The starting design was a 63-residue minibinder aimed at a YlxP-like protein from Clostridiaceae; the target chain used here may be only one domain of the full protein. Everything below, the structures as well as the gains and losses in binding, is a model's prediction and not a laboratory observation.

Target sequence: MIHEGVAVLTFRVAYVHSLKEKRSIVSSMKSKVRSKYNVSVIEADHQDVHQSIVLALSVISTSKDMVESTLQNITEFLLQQFDVELMGEEYYRENY

Starting binder sequence: GMTEQEIASLLRRAARTGTEEEVEAVVRVAARDLSPQDKERARAILRFYNPKNAERFIEILES

How the starting design sat on the target could not be said with any trust. The model gave no placement reliable enough to read contacts from, so at the outset no binder residue could be assigned a partner. Edits were then tried one after another, each on the running best.

The first variant carried Arg16Glu, a charge reversal in the binder's first helix. It ranked worse than the starting design, which stayed the running best. Neither the old side chain nor the new one had a dependable position against the target, so the contacts offer no explanation for the drop.

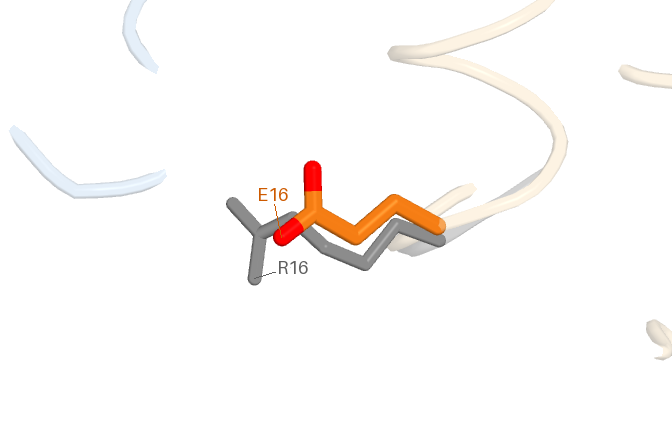
Close-up of Arg16Glu, with the old side chain in gray and the new one in orange; no target residue (these would be blue) is close enough to be drawn. Here and below, any dashes link polar atoms that lie close in one sampled model; the text counts only contacts that most of the models share.

Next came Arg41Ser, in the binder's third helix. This variant ranked better and became the running best. The pose could now be read, and it placed Ser41 against the target's Glu89. What Arg41 had been doing is unknown, so there is no true before and after; a small side chain may simply have been easier to accommodate here.

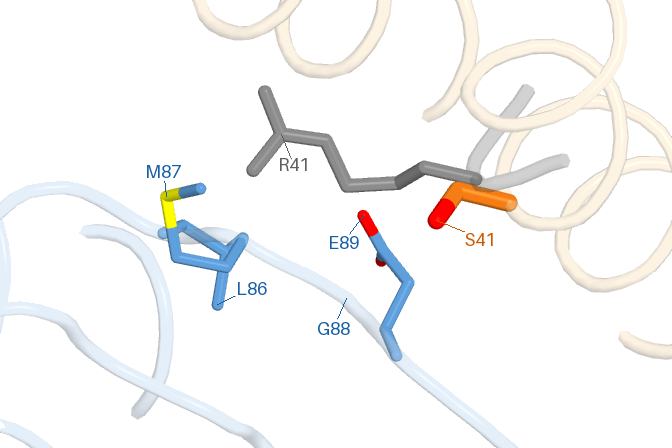
Close-up of Arg41Ser, with the target's Leu86, Met87, Gly88 and Glu89.

Two edits in the third helix followed together, Ser41Asn and Phe48Met. Computed binding went down, and the running best was kept. In that design Ser41 lay against the target's Glu89, while Phe48 nestled among Glu68, Leu71, Tyr91 and Arg93 of the target and made a hydrogen bond to Arg93 through its own backbone. The variant had no trustworthy pose, so none of this could be traced. Losing the aromatic ring may have hurt, but the pairing leaves the blame unassigned.

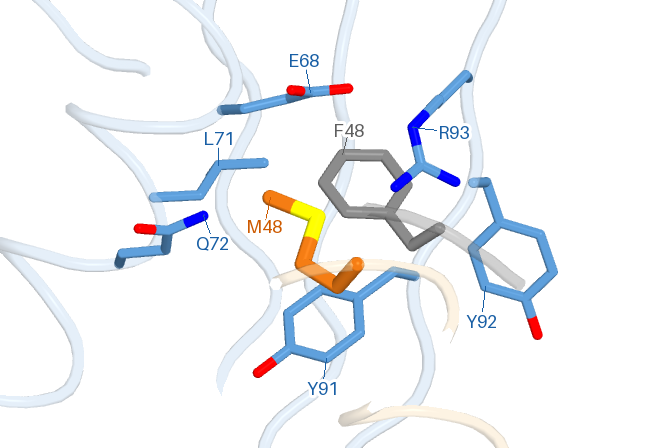
Close-up of Phe48Met, with the target's Glu68, Leu71, Gln72, Tyr91, Tyr92 and Arg93.

The next variant paired Glu4Phe in the first helix with Phe48Asp in the third. It ranked far worse and was not carried forward. Glu4 had been sitting near the target's Glu89, negative beside negative, so its removal took away an unfavorable neighbor. Phe48 had the broad contact just described, and its replacement left no reliable placement. A likely reason is that a small charged group cannot stand in for an aromatic ring beside Leu71 and Tyr91, though the two edits were not separated.

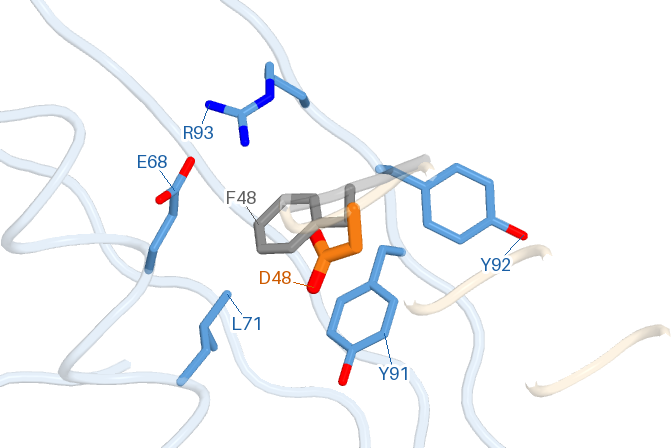
Close-up of Phe48Asp, the variant laid onto the earlier design's pose, with the target's Glu68, Leu71, Tyr91, Tyr92 and Arg93.

Arg12His, in the first helix, was tried alone. It was computed to be strongly unfavorable, and the running best stood. Arg12 had rested on the target's Gln72 and formed salt bridges with Glu76 and Glu89. With histidine the confident pose was gone. Histidine is smaller and mostly uncharged at neutral pH, so it probably could not replace arginine's steady positive charge between two acids.

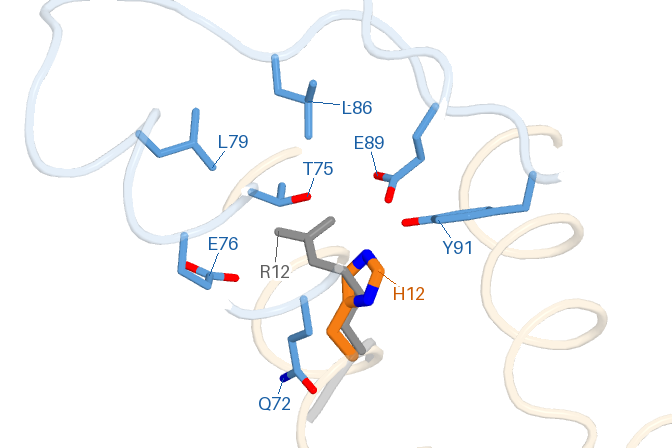
Close-up of Arg12His, the variant laid onto the earlier design's pose, with the target's Gln72, Thr75, Glu76, Leu79, Leu86, Glu89 and Tyr91.

Arg16Glu was then tried again, this time on the design carrying Ser41. Computed binding fell by a large margin, and the edit was dropped. Here the old contacts were visible: Arg16 lay along the target's Glu68 and Ser69 and hydrogen-bonded to Gln72. The glutamate variant had no dependable pose. Turning a positive group negative beside the target's Glu68 would be expected to swap attraction for repulsion.

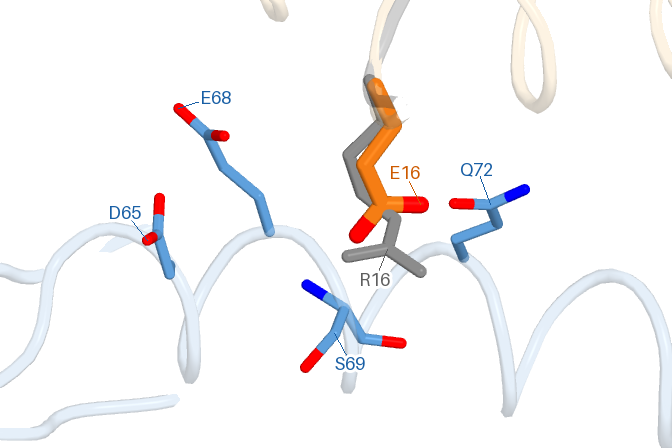
Close-up of Arg16Glu, the variant laid onto the earlier design's pose, with the target's Asp65, Glu68, Ser69 and Gln72.

Arg12Tyr put an aromatic ring at the position where histidine had been tested. The variant ranked far worse, leaving the running best in place. Arg12 had the same partners as before, Gln72 beneath it and the acids Glu76 and Glu89 in salt bridges, and the tyrosine variant lost its readable pose. Tyrosine has bulk but no positive charge, which is probably what these acids called for.

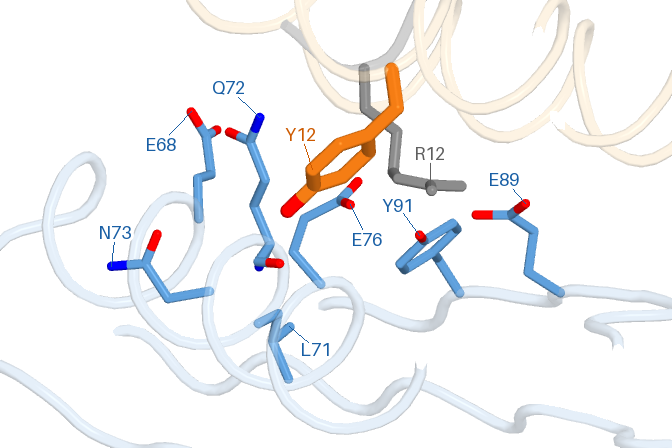
Close-up of Arg12Tyr, the variant laid onto the earlier design's pose, with the target's Glu68, Leu71, Gln72, Asn73, Glu76, Glu89 and Tyr91.

Asp38Met changed an acid near the start of the third helix into a greasy side chain. Computed binding went up by a large margin, and this variant became the running best. Asp38 had held no lasting contact with the target; Met38 settled against the target's Met87, hydrophobic on hydrophobic, which plausibly accounts for part of the gain. Other contacts shifted too. The side chain of Gln37 gained a hydrogen bond to the backbone of Met87, Arg12 gained a backbone hydrogen bond to Gln72 and touched Thr75, and Glu4 was no longer crowded against Glu89.

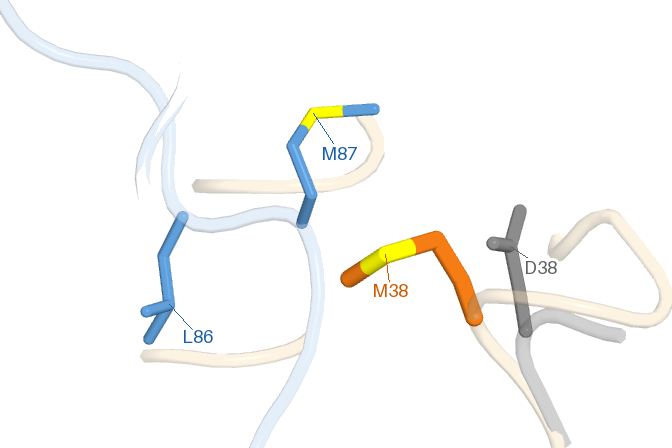
Close-up of Asp38Met, with the target's Leu86 and Met87.

Phe48Pro was made on that design. It ranked far worse, so the running best did not change. Phe48 had been lodged against the target's Leu71, Tyr91 and Arg93, with its backbone hydrogen bond to Arg93. In the variant the binder was placed differently, and Pro48 met Gln80 instead. The aromatic contact was lost, and proline also tends to disturb a helix; either could have contributed.

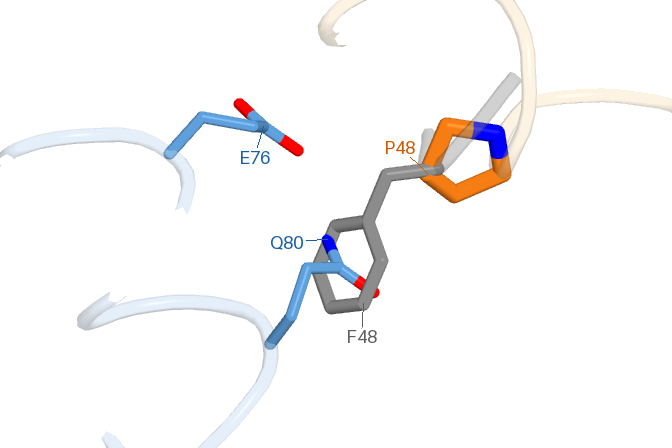
Close-up of Phe48Pro, the old binder laid onto the new pose, with the target's Glu76 and Gln80.

The next variant combined Arg16Ser with Ser41Asn. It ranked worse, and neither edit was kept. Asn41 looked busier than Ser41 had, with side-chain hydrogen bonds to the backbone of the target's Met87 and Glu89 and contact with Gly88. Ser16, however, only grazed Glu68 and Ser69, without arginine's bond to Gln72. Arg12's backbone bond to Gln72, Gln37's bond to Met87 and Tyr49's contact with Tyr91 also disappeared. The short, neutral serine probably could not do arginine's work, but the pairing hides each edit's share.

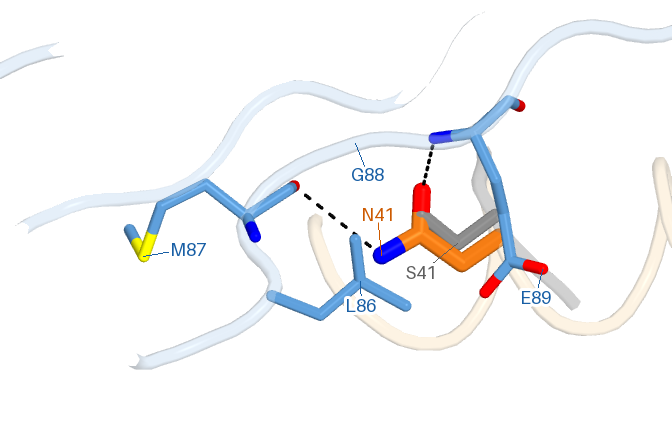
Close-up of Ser41Asn, with the target's Leu86, Met87, Gly88 and Glu89.

Ile45Asp, in the third helix, was tested by itself. It was computed to be strongly unfavorable, and the running best was retained. Ile45 had lain against the target's Glu89, presumably touching the carbon portion of that side chain. Aspartate brought a second negative charge to the spot and gave up isoleucine's bulk, a likely cause of the lost pose.

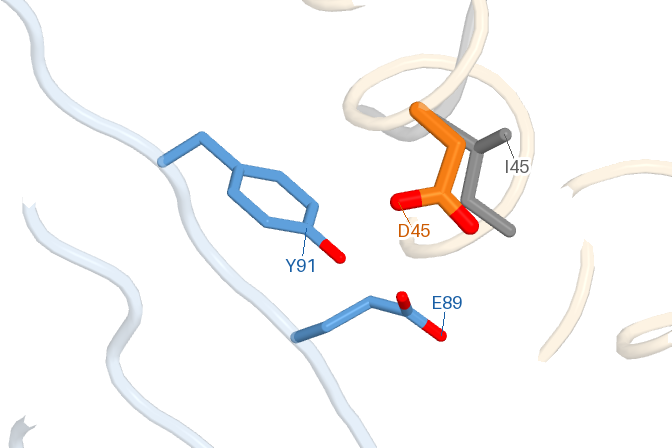
Close-up of Ile45Asp, the variant laid onto the earlier design's pose, with the target's Glu89 and Tyr91.

Two edits in the first helix came together, Gln5Asn and Ala8Leu. The variant ranked better and became the running best. Gln5 had touched the target's Leu79 and hydrogen-bonded to the backbone of Leu86; Asn5 kept that bond and leaned on Leu86 itself. Ala8 had no lasting contact, and Leu8 made only a light one with Glu89. These modest changes do not show which edit brought the gain.

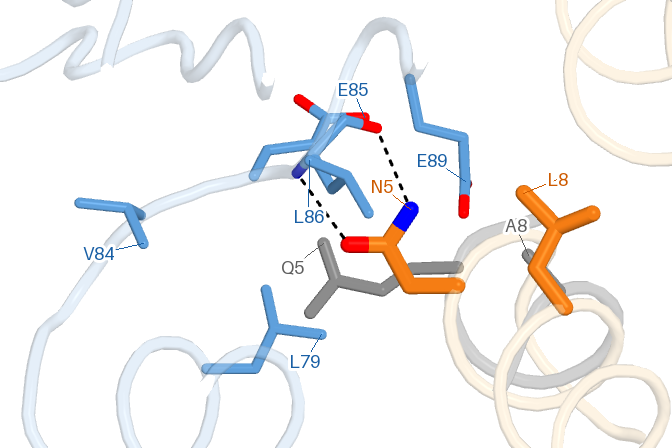
Close-up of Gln5Asn and Ala8Leu, with the target's Leu79, Val84, Glu85, Leu86 and Glu89.

Arg12Thr and Gln37Phe were then tried as a pair. Computed binding dropped sharply, and the running best was unchanged. Arg12 had held Gln72 through both a backbone hydrogen bond and side-chain contact, with a salt bridge to the target's Glu89, while Gln37's side chain had bonded to the backbone of Met87. No reliable pose survived. Threonine has no charge to offer Glu89, and phenylalanine cannot make glutamine's side-chain hydrogen bond, but the harm cannot be divided between them.

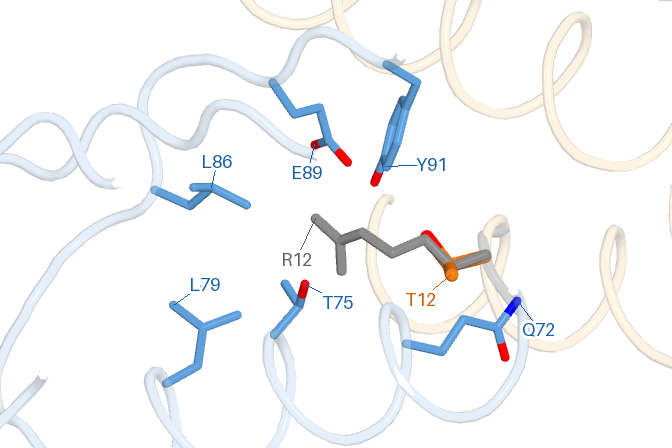
Close-up of Arg12Thr, the variant laid onto the earlier design's pose, with the target's Gln72, Thr75, Leu79, Leu86, Glu89 and Tyr91.

Asn5Gln restored the original residue at position 5 while leaving Leu8 in place. The variant ranked about level with the running best, which was kept. Gln5 lost the hydrogen bond to Leu86 and made only faint contact with the target's Leu79, Val84, Glu85 and Leu86, at no clear predicted cost. Since this variant was in effect Ala8Leu without Gln5Asn, most of the earlier gain appears to trace to Leu8, although its slight contact does not explain why.

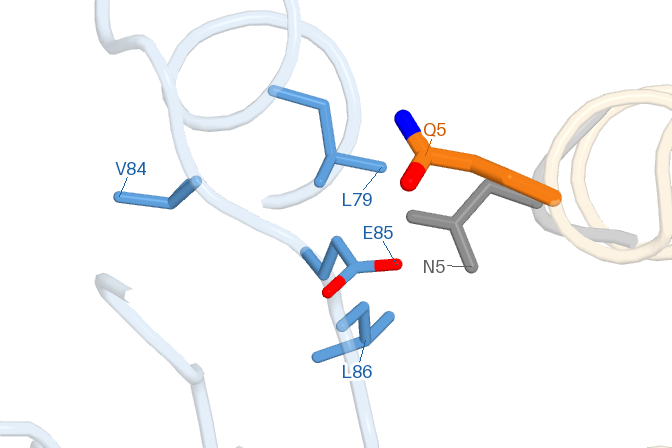
Close-up of Asn5Gln, with the target's Leu79, Val84, Glu85 and Leu86.

Arg12Leu gave position 12 a greasy side chain. It ranked far worse, and arginine stayed. This time the pose remained readable. Leu12 kept the backbone hydrogen bond to Gln72 and touched Gln72, Thr75 and Glu76, but the salt bridge with the target's Glu89 was gone. Ser9 also lost its hydrogen bond to Glu76, while Arg13 gained a salt bridge with Glu76 and Asn5 a bond to the backbone of Val84. Contact without charge was evidently not enough in the model, which suggests that the pairing with Glu89 matters.

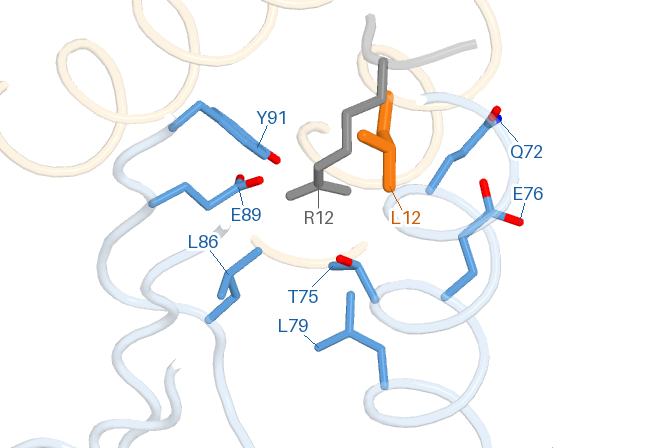
Close-up of Arg12Leu, with the target's Gln72, Thr75, Glu76, Leu79, Leu86, Glu89 and Tyr91.

Ser41Gln and Tyr49Ala were combined in the third helix. The variant ranked far worse and was set aside. Ser41 had rested on the target's Glu89, and Tyr49 had covered Glu68, Gln72 and Tyr91. Neither replacement had a trustworthy position. Cutting tyrosine down to alanine removes a large aromatic surface, a plausible source of the loss, though the longer side chain at 41 may have contributed.

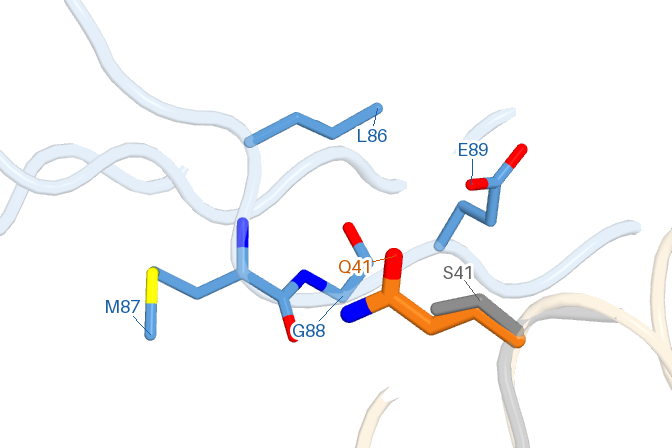
Close-up of Ser41Gln, the variant laid onto the earlier design's pose, with the target's Leu86, Met87, Gly88 and Glu89.

Asn5Leu was paired with Phe48Tyr. Computed binding went down by a large margin, and the running best held. Asn5 had bonded to the backbone of the target's Leu86, which leucine's side chain cannot do. Phe48 had been seated against Leu71, Tyr91 and Arg93; tyrosine keeps the ring but adds a polar hydroxyl, perhaps unwelcome there. The pose was no longer reliable, so the two effects stay entangled.

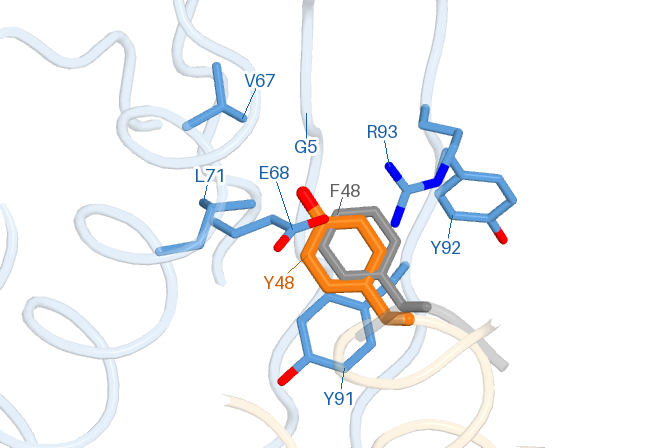
Close-up of Phe48Tyr, with the target's Gly5, Val67, Glu68, Leu71, Tyr91, Tyr92 and Arg93.

The overall best was therefore the variant that brought in Asn5 and Leu8, on top of Ser41 and Met38. It ranked far better than the starting design, and its predicted pose was confident.

Final binder sequence: GMTENEILSLLRRAARTGTEEEVEAVVRVAARDLSPQMKESARAILRFYNPKNAERFIEILES

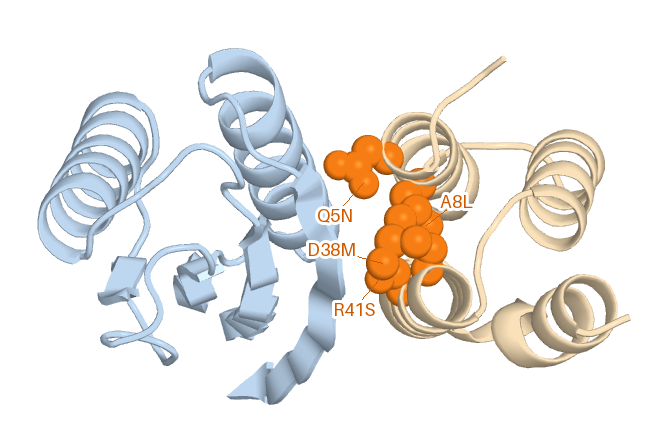
The whole final complex, target in pale blue and binder in pale orange, with the side chains that differ from the start shown as orange spheres.

Taken together, the predictions favor a binder that lays two helices on a target surface that is both acidic and greasy. On the first helix, position 12 wants a positive charge for the target's Glu89: histidine, tyrosine and leucine each failed there alone, and threonine failed in a pair. Position 16 also favors arginine, beside Glu68, Ser69 and Gln72; glutamate was clearly unfavorable, and serine did poorly alongside another edit. Lysine was tried at neither position. Leucine is favored at position 8, for reasons the contacts leave open, while position 5 accepts asparagine or glutamine about equally.

On the third helix, the predictions favor a hydrophobic side chain at 38 to meet Met87, and isoleucine over aspartate at 45. Phenylalanine is the best choice seen at 48, against Leu71, Tyr91 and Arg93. Proline failed there alone; methionine, aspartate and tyrosine failed only in company, so their own costs are less certain. Serine improved on arginine at 41, and the larger asparagine and glutamine appeared only in losing pairs. Tyr49 and Gln37 make contacts that look worth keeping, but neither was tested alone.

What to avoid follows from the same surface: acids facing Glu68 or Glu89, neutral replacements for Arg12, and proline at position 48.